# Designing an antibody Fv against a site-specific integrase from Bacillaceae

Target sequence, possibly a single domain of the integrase: MLLKFAYQDFLDDRRFKNTTKANIKNYEMLLGKFIDYCIENQVVNVEDITYSHVRQYLLNCQEKGDKASTINTKLYMSLLPLLN

Starting heavy and light chains, each numbered sequentially: VH: EVQLQESGPSLVKPSQTLSLTCSVTGDSITNGLWSWIRKFPGNKLEYMGYIFDDGSIYYHPSLKSRISITRDTSKNQYYLQLNSVTTEDTATYYCARDVLDYWGQGTSVTVSS VL: DIVLTQSPATLSVTPGDSVSLSCRASQSDGAYVHWYQQKSHESPRLLIKYDDKLDSGIPSRFSGSGSGTDFTLSINSVETEDFGMYFCQQSDELPFTFGGGTKLEIK

Backbone model:
């Protein structure tokens, strides 16, 4: 499955189950950047995402200074469902 | 298989420091989110805090003045230190990973004079 | 803090009954809810993660559902091994919080 389609299906599922736009916006912000990172690194299918990709993304965010520690933790916890 | 095991004293006197160790096998503590949780008498669970794979830390606000979570990556262990304990800190203490999908067996700690 | 209110506090059933356990969040923003079972003298065991995803190795008679502030753990045809405590937990907002638990007991 193409990663962009899986991402959109995930967002649609959360919209159906969660009524707040703030929650959906948080998922868009947290996951959208990770999805872009994956595509830039030639990972375009959801089945190809691994634990290593998640860890490498988080390390890259830290190296760029793109963090508050709690934001990185929330991002990690939000990405765990995609690693199924 | 990932396994977590808590260890430390079962009895601590009021005003002393509670020190616990979580020993992890089957996974590296540099991967993921590693938590401390406690269960009070009466089945109340409290999330105490975590250490994340980059070494960053979170503490529950009610504990922030007296809790410390640290790790030793060479031993694959992480630690809980709780200062100035009272009888209200009597609980079973657990370590756990990520969405709490793996838990240690728990260690019962009584704070009593 | 997000407060999770579980009801009922105790649920007495006969094996074979189908049951639903309630978890209500004080806020609807971003609450992922996870469900744990804890039997006497055991550690908690993850059943359902991220509202409705069955954890590996958990029997299919367990299911999770919910939206907004209302979340449900369902057990279709309760077995004798299912009696014990059930806790919900949210992991969207720090501090992460647990519900007060529901005791599932034999009638």
């Amino acid at each position: 499955m193409l990663l962009k389609f899986a991402y959109q299906d995930f967002l649609d599922d959360r919209r159906f189950k969660n009524t707040t736009k703030a929650n959906i916006k948080n998922y868009e912000m947290l996951l959208g950047k990770f999805i872009d990172y994956c595509i830039e690194n030639q990972v375009v299918n959801v089945e190809d995402i691994t634990y290593s990709h998640v860890r490498q993304y988080l390390l890259n965010c830290q190296e760029k200074g793109d963090k508050a520690s709690t934001i990185n933790t929330k991002l990690y916890m939000s990405l765990l469902p995609l690693l199924n | 298989e990932v396994q977590l095991q808590e260890s430390g004293p079962s009895l601590v006197k009021p005003s002393q420091t509670l020190s616990l160790t979580c020993s992890v096998t089957g996974d590296s503590i540099t991967n993921g989110l590693w938590s401390w949780i406690r269960k009070f008498p009466g089945n109340k669970l409290e999330y105490m805090g975590y250490i994340f794979d980059d070494g960053s830390i979170y503490y529950h606000p009610s504990l922030k003045s007296r809790i410390s979570i640290t790790r030793d990556t060479s031993k694959n262990q992480y630690y809980l230190q709780l200062n100035s304990v009272t009888t209200e800190d009597t609980a079973t203490y657990y370590c756990a990973r990520d969405v709490l999908d793996y838990w240690g067996q728990g260690t019962s700690v009584t704070v009593s004079s | 803090d997000i407060v999770l209110t579980q009801s009922p506090a105790t649920l007495s059933v006969t094996p074979g009954d189908s049951v639903s356990l309630s978890c209500r969040a004080s806020q609807s923003d971003g609450a992922y809810v996870h469900w744990y079972q804890q039997k006497s003298h055991e550690s908690p065991r993850l059943l359902i993660k991220y509202d409705d995803k069955l954890d590996s190795g958990i029997p299919s008679r367990f299911s999770g559902s919910g939206s907004g502030t209302d979340f449900t753990l369902s057990i279709n045809s309760v077995e004798t091994e299912d009696f014990g405590m059930y806790f919900c937990q949210q992991s969207d907002e720090l501090p992460f919080t647990f519900g007060g638990g529901t005791k599932l007991e034999i009638k």

Nothing here is measured: all structures and effects on binding are a model's predictions.

## Round 1

How do heavy Leu33Phe, light Gly30Tyr and light Asp92Asn alter predicted recognition of the target?

Predicted recognition worsens, so the starting design remains the parent sequence, the best so far and the base for the next mutations. The variant adds aromatic bulk and removes a charge, but neither design docks reliably enough for contacts to explain the result.

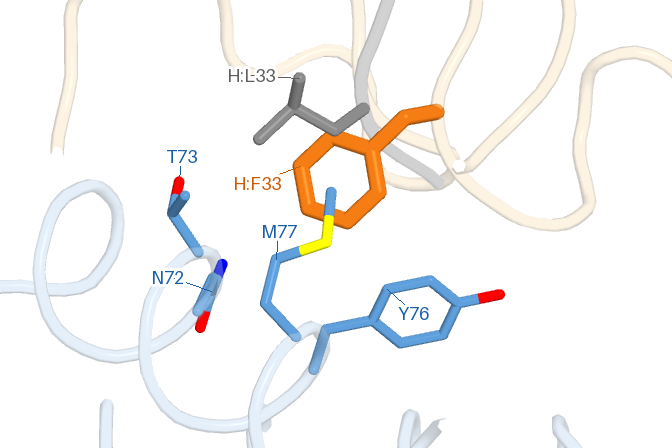
Heavy Leu33Phe, old side chain in gray and new in orange, with target Asn72, Thr73, Tyr76 and Met77 in blue. These views use one predicted model apiece and draw its polar contacts as dashes; some don't hold up in repeat predictions, and the text doesn't count them.

## Round 2

Would swapping in heavy Asp98Ser and light Tyr50Ala be a predicted upgrade for binding?

No, a predicted downgrade, and both are dropped. The mutations strip an acid from CDR-H3 and a ring from CDR-L2, with the binder's placement still uncertain.

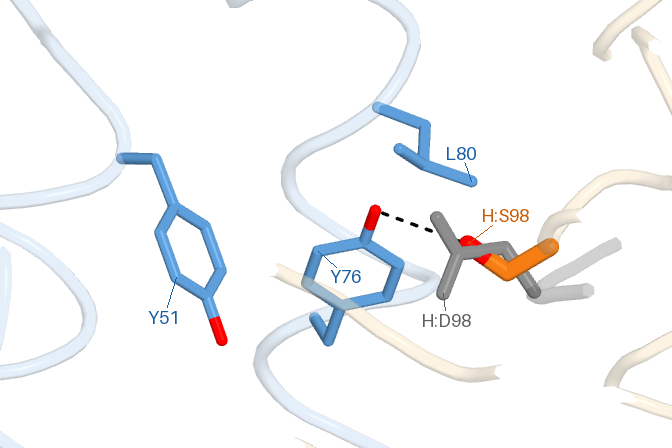
Heavy Asp98Ser with target Tyr51, Tyr76 and Leu80.

## Round 3

In modelled binding, is the variant with heavy Leu33Ile, light Tyr50Arg and light Leu94Ile an improvement or a regression over the parent sequence?

A regression in the model, so the parent sequence stays. Two leucines change shape and a ring gives way to a positive charge, but there are no trustworthy contacts to interpret.

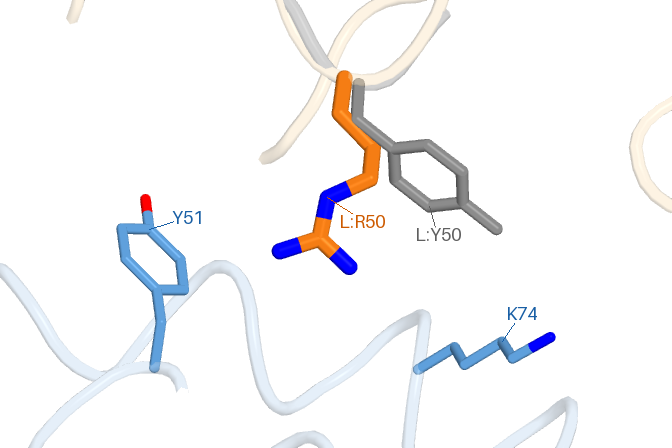
Light Tyr50Arg with target Tyr51 and Lys74, the old binder overlaid on the new pose.

## Round 4

Is the variant with light Lys49Ile and light Ser91Asn predicted to bind worse than the parent sequence?

Yes, it is predicted to be worse and is discarded. Removing a framework charge and enlarging a polar CDR-L3 residue leaves the docking unresolved.

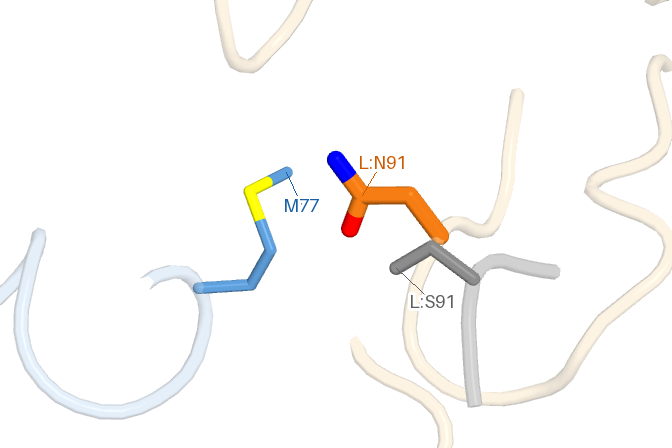
Light Ser91Asn with target Met77.

## Round 5

How does predicted affinity change with heavy Phe52Thr, heavy Ser56Val and light Tyr32Asp?

Predicted affinity falls, and none is kept. CDR-H2 and CDR-L1 each lose a ring, which could cost packing surface, though no dependable pose supports that inference.

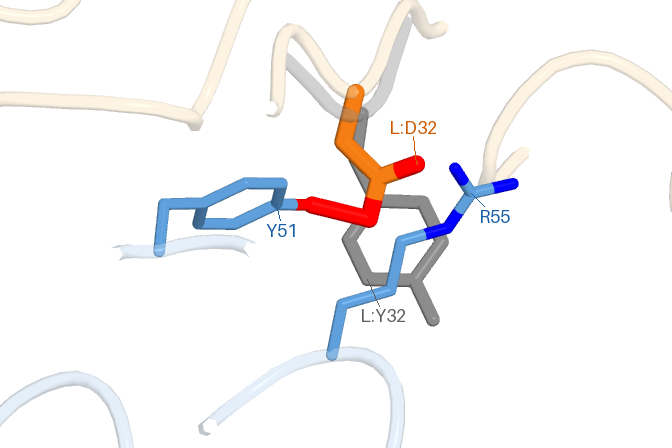
Light Tyr32Asp with target Tyr51 and Arg55, the old binder overlaid on the new pose.

## Round 6

Quick check on heavy Tyr50Phe, heavy Phe52Ala and light Tyr50His: predicted gain, loss, or wash?

A predicted loss, leaving the parent sequence in place. All three aromatic side chains shrink, and the complex remains too uncertain to say which matters.

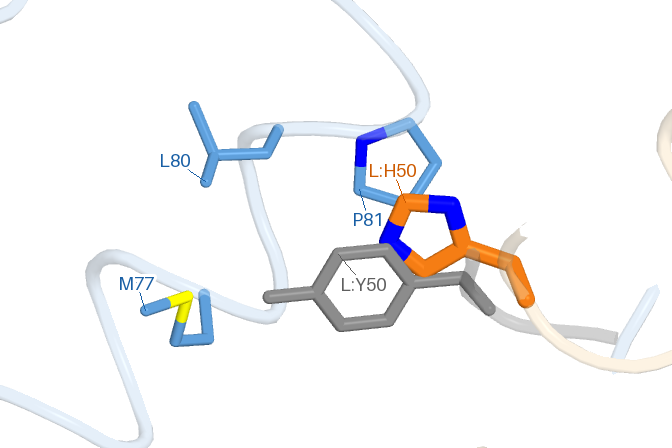
Light Tyr50His with target Met77, Leu80 and Pro81.

## Round 7

How do heavy Gly32Ala and light Tyr32Asn alter predicted recognition?

Predicted recognition is about unchanged, and the parent sequence stays. With neither design settling into a clear pose, the tie says little about what these CDR-H1 and CDR-L1 positions prefer.

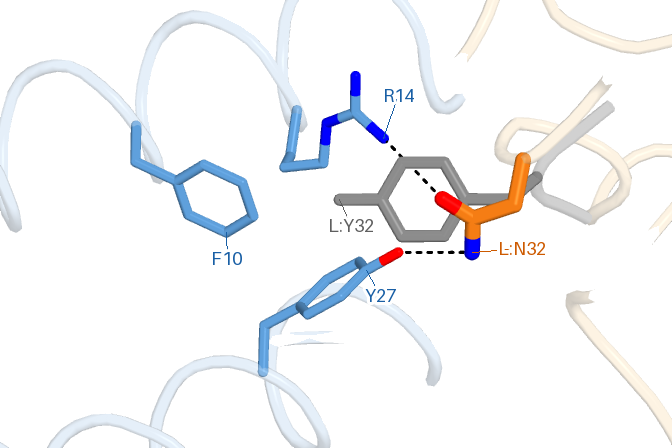
Light Tyr32Asn with target Phe10, Arg14 and Tyr27.

## Round 8

Suppose heavy Asp53Leu and light Tyr50Trp go in. Would that be a predicted upgrade?

Yes, a predicted upgrade, and the variant becomes the parent sequence. A credible pose appears. Heavy Leu53 in CDR-H2 rests against target Arg55, Leu58 and Tyr76, while light Trp50 lies against target Leu80 and Pro81. Leucine plausibly suits this largely nonpolar helical surface better than aspartate, which is costly to bury, but the mutations' effects cannot be separated.

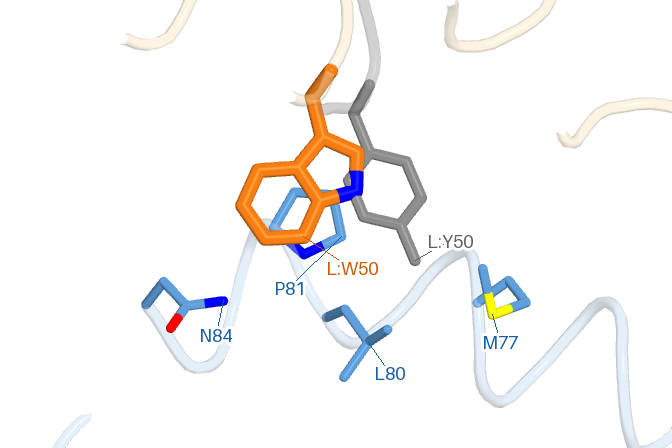
Light Tyr50Trp with target Met77, Leu80, Pro81 and Asn84.

## Round 9

In modelled binding, is the variant with light Trp50Tyr and light Asp51Glu an improvement or a regression?

A large predicted improvement, and both carry forward. Where tryptophan met target Leu80 and Pro81, the restored light Tyr50 sits against target Met77 and Pro81. It hydrogen-bonds to the backbone of target Met77 and, through its own backbone, to target Lys17. Light Glu51 keeps aspartate's salt bridges to target Arg14 and Lys17, and its longer side chain also leans on that lysine.

Nearby, light Tyr32 gains contact with target Met77 and a hydrogen bond to target Ser78, while light Asp92 bonds to target Tyr27. The pair seems to seat the light chain better, and tryptophan is evidently unnecessary for a defined pose.

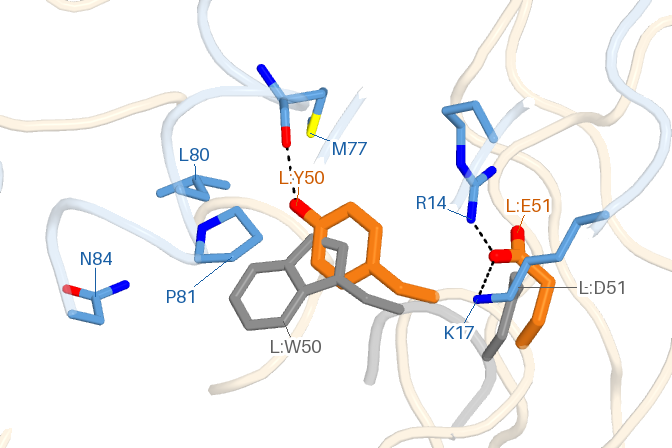
Light Trp50Tyr and Asp51Glu with target Arg14, Lys17, Met77, Leu80 and Pro81.

## Round 10

Is the variant with heavy Asn31Ser and heavy Leu33Val predicted to bind worse than the parent sequence?

Yes, the prediction is worse, so both are dropped. Heavy Asn31 touches target Tyr51 and hydrogen-bonds to target Arg55, whereas serine offers only a backbone bond to target Tyr76. Valine keeps heavy Leu33's contact with target Tyr76 but loses target Thr73. These shorter CDR-H1 side chains probably lack reach.

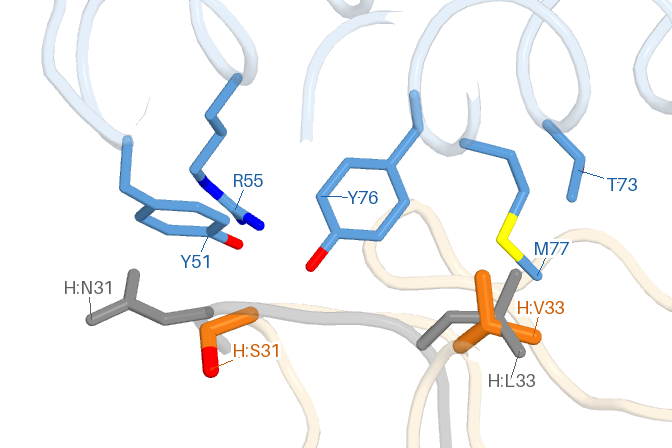
Heavy Leu33Val and Asn31Ser with target Tyr51, Arg55, Thr73 and Tyr76.

## Round 11

How does predicted affinity change with heavy Thr30Ala, heavy Asp54Asn and light Gly30Ala?

Predicted affinity rises, and all three join the parent sequence. Heavy Ala30 keeps threonine's backbone bond to target Arg55. Heavy Asn54 trades aspartate's hydrogen bond to target Gln62 for contact with target Leu58 and Leu59, where a neutral amide may be easier to accommodate. Light Ala30 loses glycine's backbone bond to target Arg14.

Meanwhile, heavy Leu53 reaches target Val54 and makes a backbone bond to target Arg55, and light Glu93 forms a salt bridge with target Lys74. No single mutation can be credited.

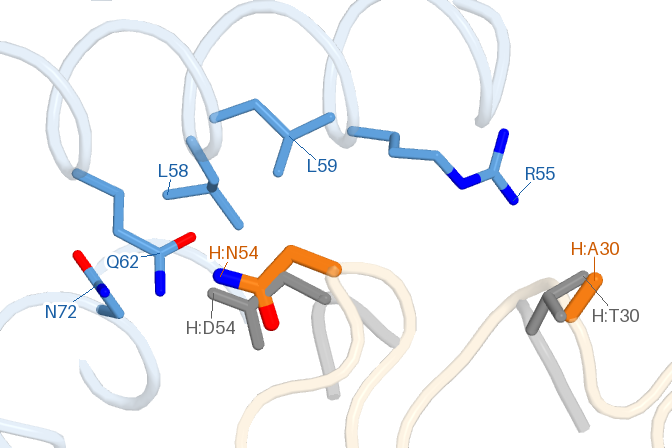
Heavy Asp54Asn and Thr30Ala with target Arg55, Leu58, Leu59 and Gln62.

## Round 12

Quick check on heavy Leu53Gln, heavy Asp98Val and heavy Val99Met: predicted gain, loss, or wash?

A large predicted loss, and none is kept. Heavy Leu53 nestles among target Tyr51, Val54, Arg55 and Tyr76; glutamine merely lies against Arg55 and bonds to the backbone of Tyr51. Heavy Val98 still touches target Tyr76 but loses aspartate's hydrogen bond to it and the contact with target Leu80. Heavy Met99 meets that leucine more fully than valine does, apparently without compensating.

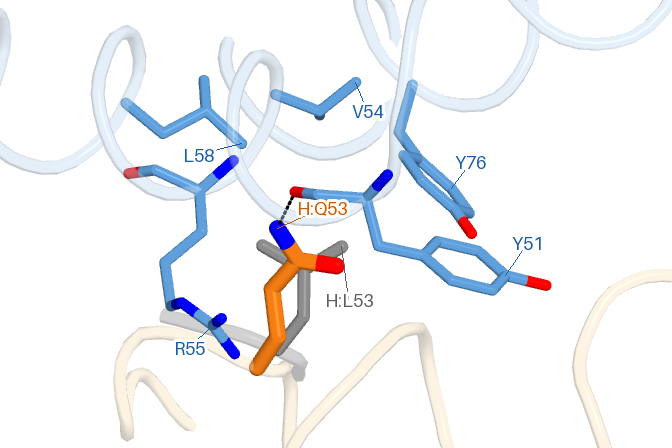
Heavy Leu53Gln with target Tyr51, Val54, Arg55, Leu58 and Tyr76.

## Round 13

How do heavy Ala30Asp and light Tyr50Val alter predicted recognition?

Predicted recognition worsens sharply, so the parent sequence stands. Heavy Asp30 keeps the backbone bond to target Arg55 without adding a salt bridge. Light Val50 retains only target Pro81, losing tyrosine's interactions with target Lys17 and Met77. Valine has neither ring nor hydroxyl, a likely cause, although heavy Leu53 and Asn54 also lose contacts.

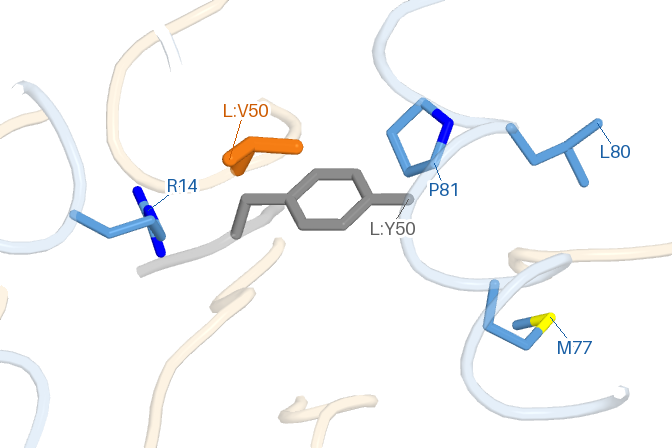
Light Tyr50Val with target Arg14, Met77, Leu80 and Pro81.

## Round 14

Would swapping in heavy Leu53Thr and heavy Tyr58Asn be a predicted upgrade?

No, a predicted downgrade, and both are discarded. Of leucine's partners, heavy Thr53 keeps only target Arg55. Heavy residue 58 just grazes target Ser69 either way. As with glutamine, a more polar residue at heavy 53 seems to fill the site poorly.

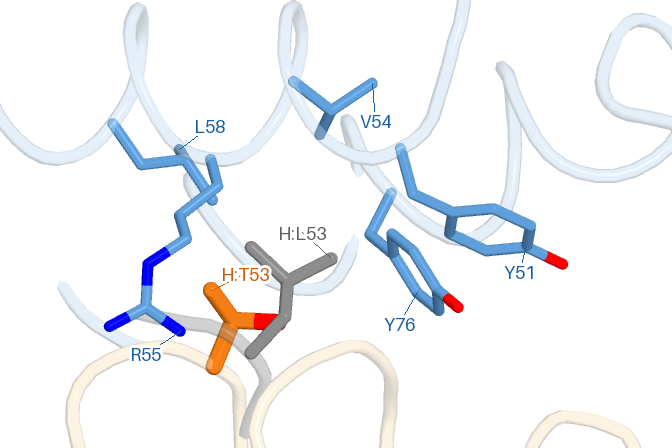
Heavy Leu53Thr with target Tyr51, Val54, Arg55, Leu58 and Tyr76.

## Round 15

In modelled binding, is the variant with heavy Asn54Lys, heavy Tyr58Asp and light Asp29Tyr an improvement or a regression?

A large predicted regression, so the parent sequence stays. Heavy Lys54 keeps target Leu59 but loses target Leu58, while heavy Leu53 shifts toward both leucines and away from target Val54 and Tyr76. Heavy Asp58 loses a faint contact with target Ser69, and light residue 29 remains peripheral. A displaced CDR-H2 may account for the decline.

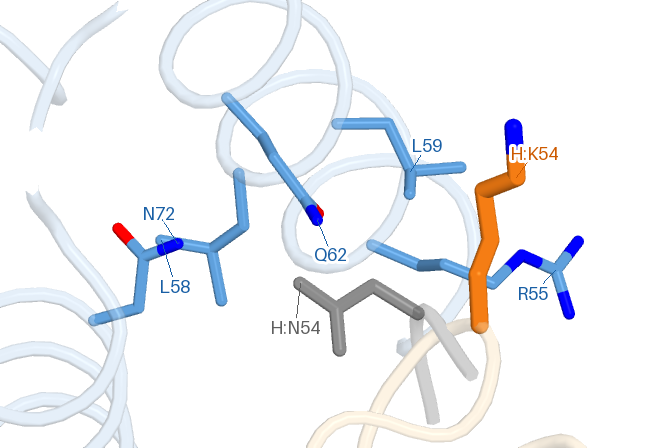
Heavy Asn54Lys with target Arg55, Leu58, Leu59 and Gln62.

## Round 16

Is the variant with heavy Asp98Leu, light Glu51Gln and light Phe96Val predicted to bind worse than the parent sequence?

Yes, far worse in the model, and all are dropped. Heavy Leu98 touches target Met77 but abandons target Tyr76 and Leu80, hydrogen bond included. Light Gln51, uncharged, forfeits the salt bridges to target Arg14 and Lys17. Light Val96 no longer reaches target Met77 as phenylalanine does. Any of these losses could contribute.

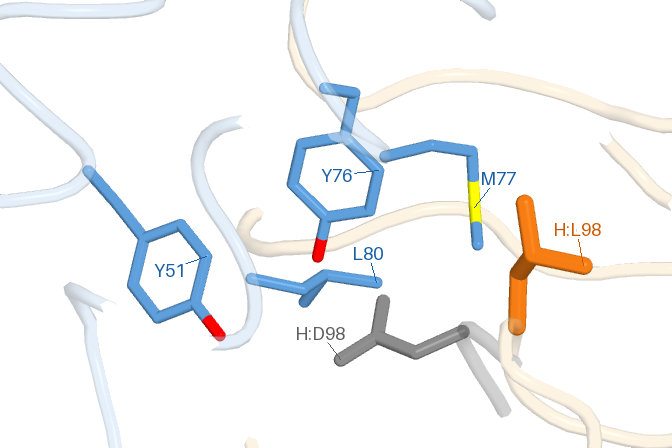
Heavy Asp98Leu with target Tyr51, Tyr76, Met77 and Leu80.

## Round 17

How does predicted affinity change with heavy Ile57Val and light Tyr32Arg?

Predicted affinity falls steeply, and neither is kept. Light Tyr32 fits among target Phe10, Arg14, Tyr27, Met77 and Ser78, hydrogen-bonding to the serine. Arginine bonds to the backbone of target Met77 but gives up that packing and brings positive charge near target Arg14. This probably matters more than heavy Val57 losing a marginal contact with target Ser69.

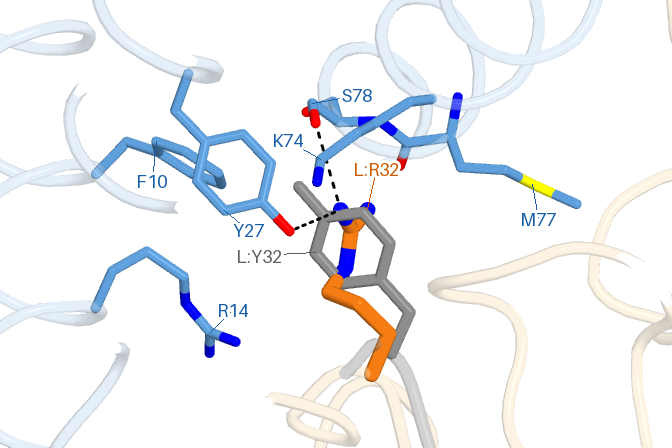
Light Tyr32Arg with target Phe10, Arg14, Tyr27, Met77 and Ser78.

## Round 18

Quick check on light Tyr32Val and light Glu51Ala: predicted gain, loss, or wash?

A large predicted loss, leaving the parent sequence unchanged. Light Val32 only brushes target Arg14, vacating tyrosine's pocket, and light Ala51 loses the salt bridges to target Arg14 and Lys17. Light Tyr50 also loses its backbone bond to that lysine, suggesting that these neighbours support one another.

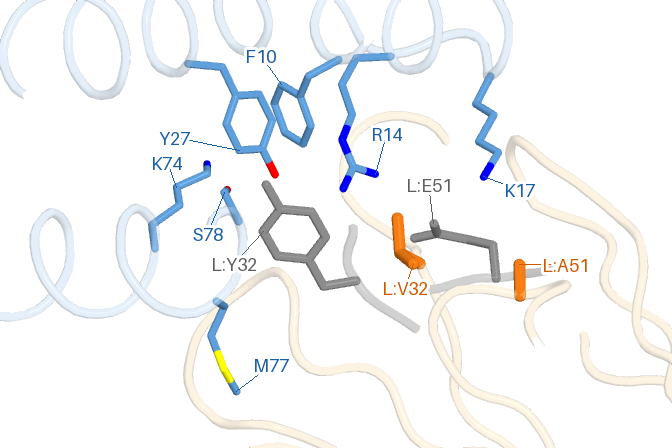
Light Tyr32Val and Glu51Ala with target Phe10, Arg14, Lys17, Tyr27, Met77 and Ser78.

## What the predictions favor

The best design comes from round 11 and is predicted to bind far better than the start, with a confidently modelled interface. It carries heavy Thr30Ala, Asp53Leu and Asp54Asn, and light Gly30Ala and Asp51Glu.

Final sequence: VH: EVQLQESGPSLVKPSQTLSLTCSVTGDSIANGLWSWIRKFPGNKLEYMGYIFLNGSIYYHPSLKSRISITRDTSKNQYYLQLNSVTTEDTATYYCARDVLDYWGQGTSVTVSS VL: DIVLTQSPATLSVTPGDSVSLSCRASQSDAAYVHWYQQKSHESPRLLIKYEDKLDSGIPSRFSGSGSGTDFTLSINSVETEDFGMYFCQQSDELPFTFGGGTKLEIK

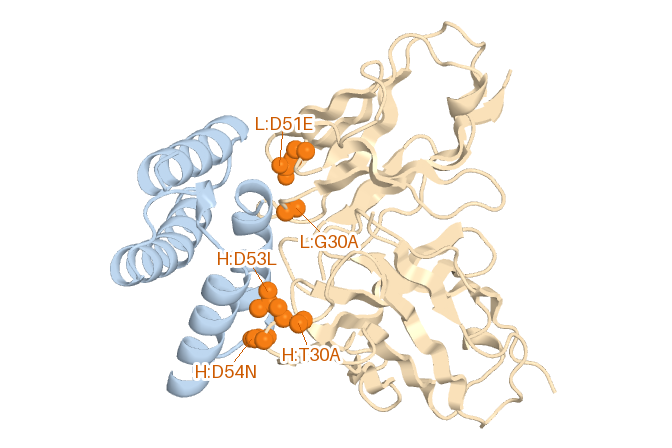
The whole final complex, with the target pale blue, the binder pale orange and side chains that differ from the start as orange spheres.

Because mutations always come in groups, each preference is an inference. On the heavy chain, the predictions favor nonpolar Leu53 against target Tyr51, Val54, Arg55 and Tyr76, flanked by aromatic Phe52 and neutral Asn54 at target Leu58. Heavy Asn31 and Asp98 supply hydrogen bonds to target Arg55 and Tyr76, respectively.

On the light chain, they favor tyrosines at 32 and 50, combining rings with hydrogen bonds around target Met77, which light Phe96 also touches. Acids suit the target's basic residues: light Glu51 for Arg14 and Lys17, and light Asp92 and Glu93 for Lys74.

They disfavor polar residues at heavy 53, lysine at heavy 54, nonpolar replacements for heavy Asp98, small side chains or arginine in place of light Tyr32 and Tyr50 once the binder is docked, and loss of the negative charge at light 51.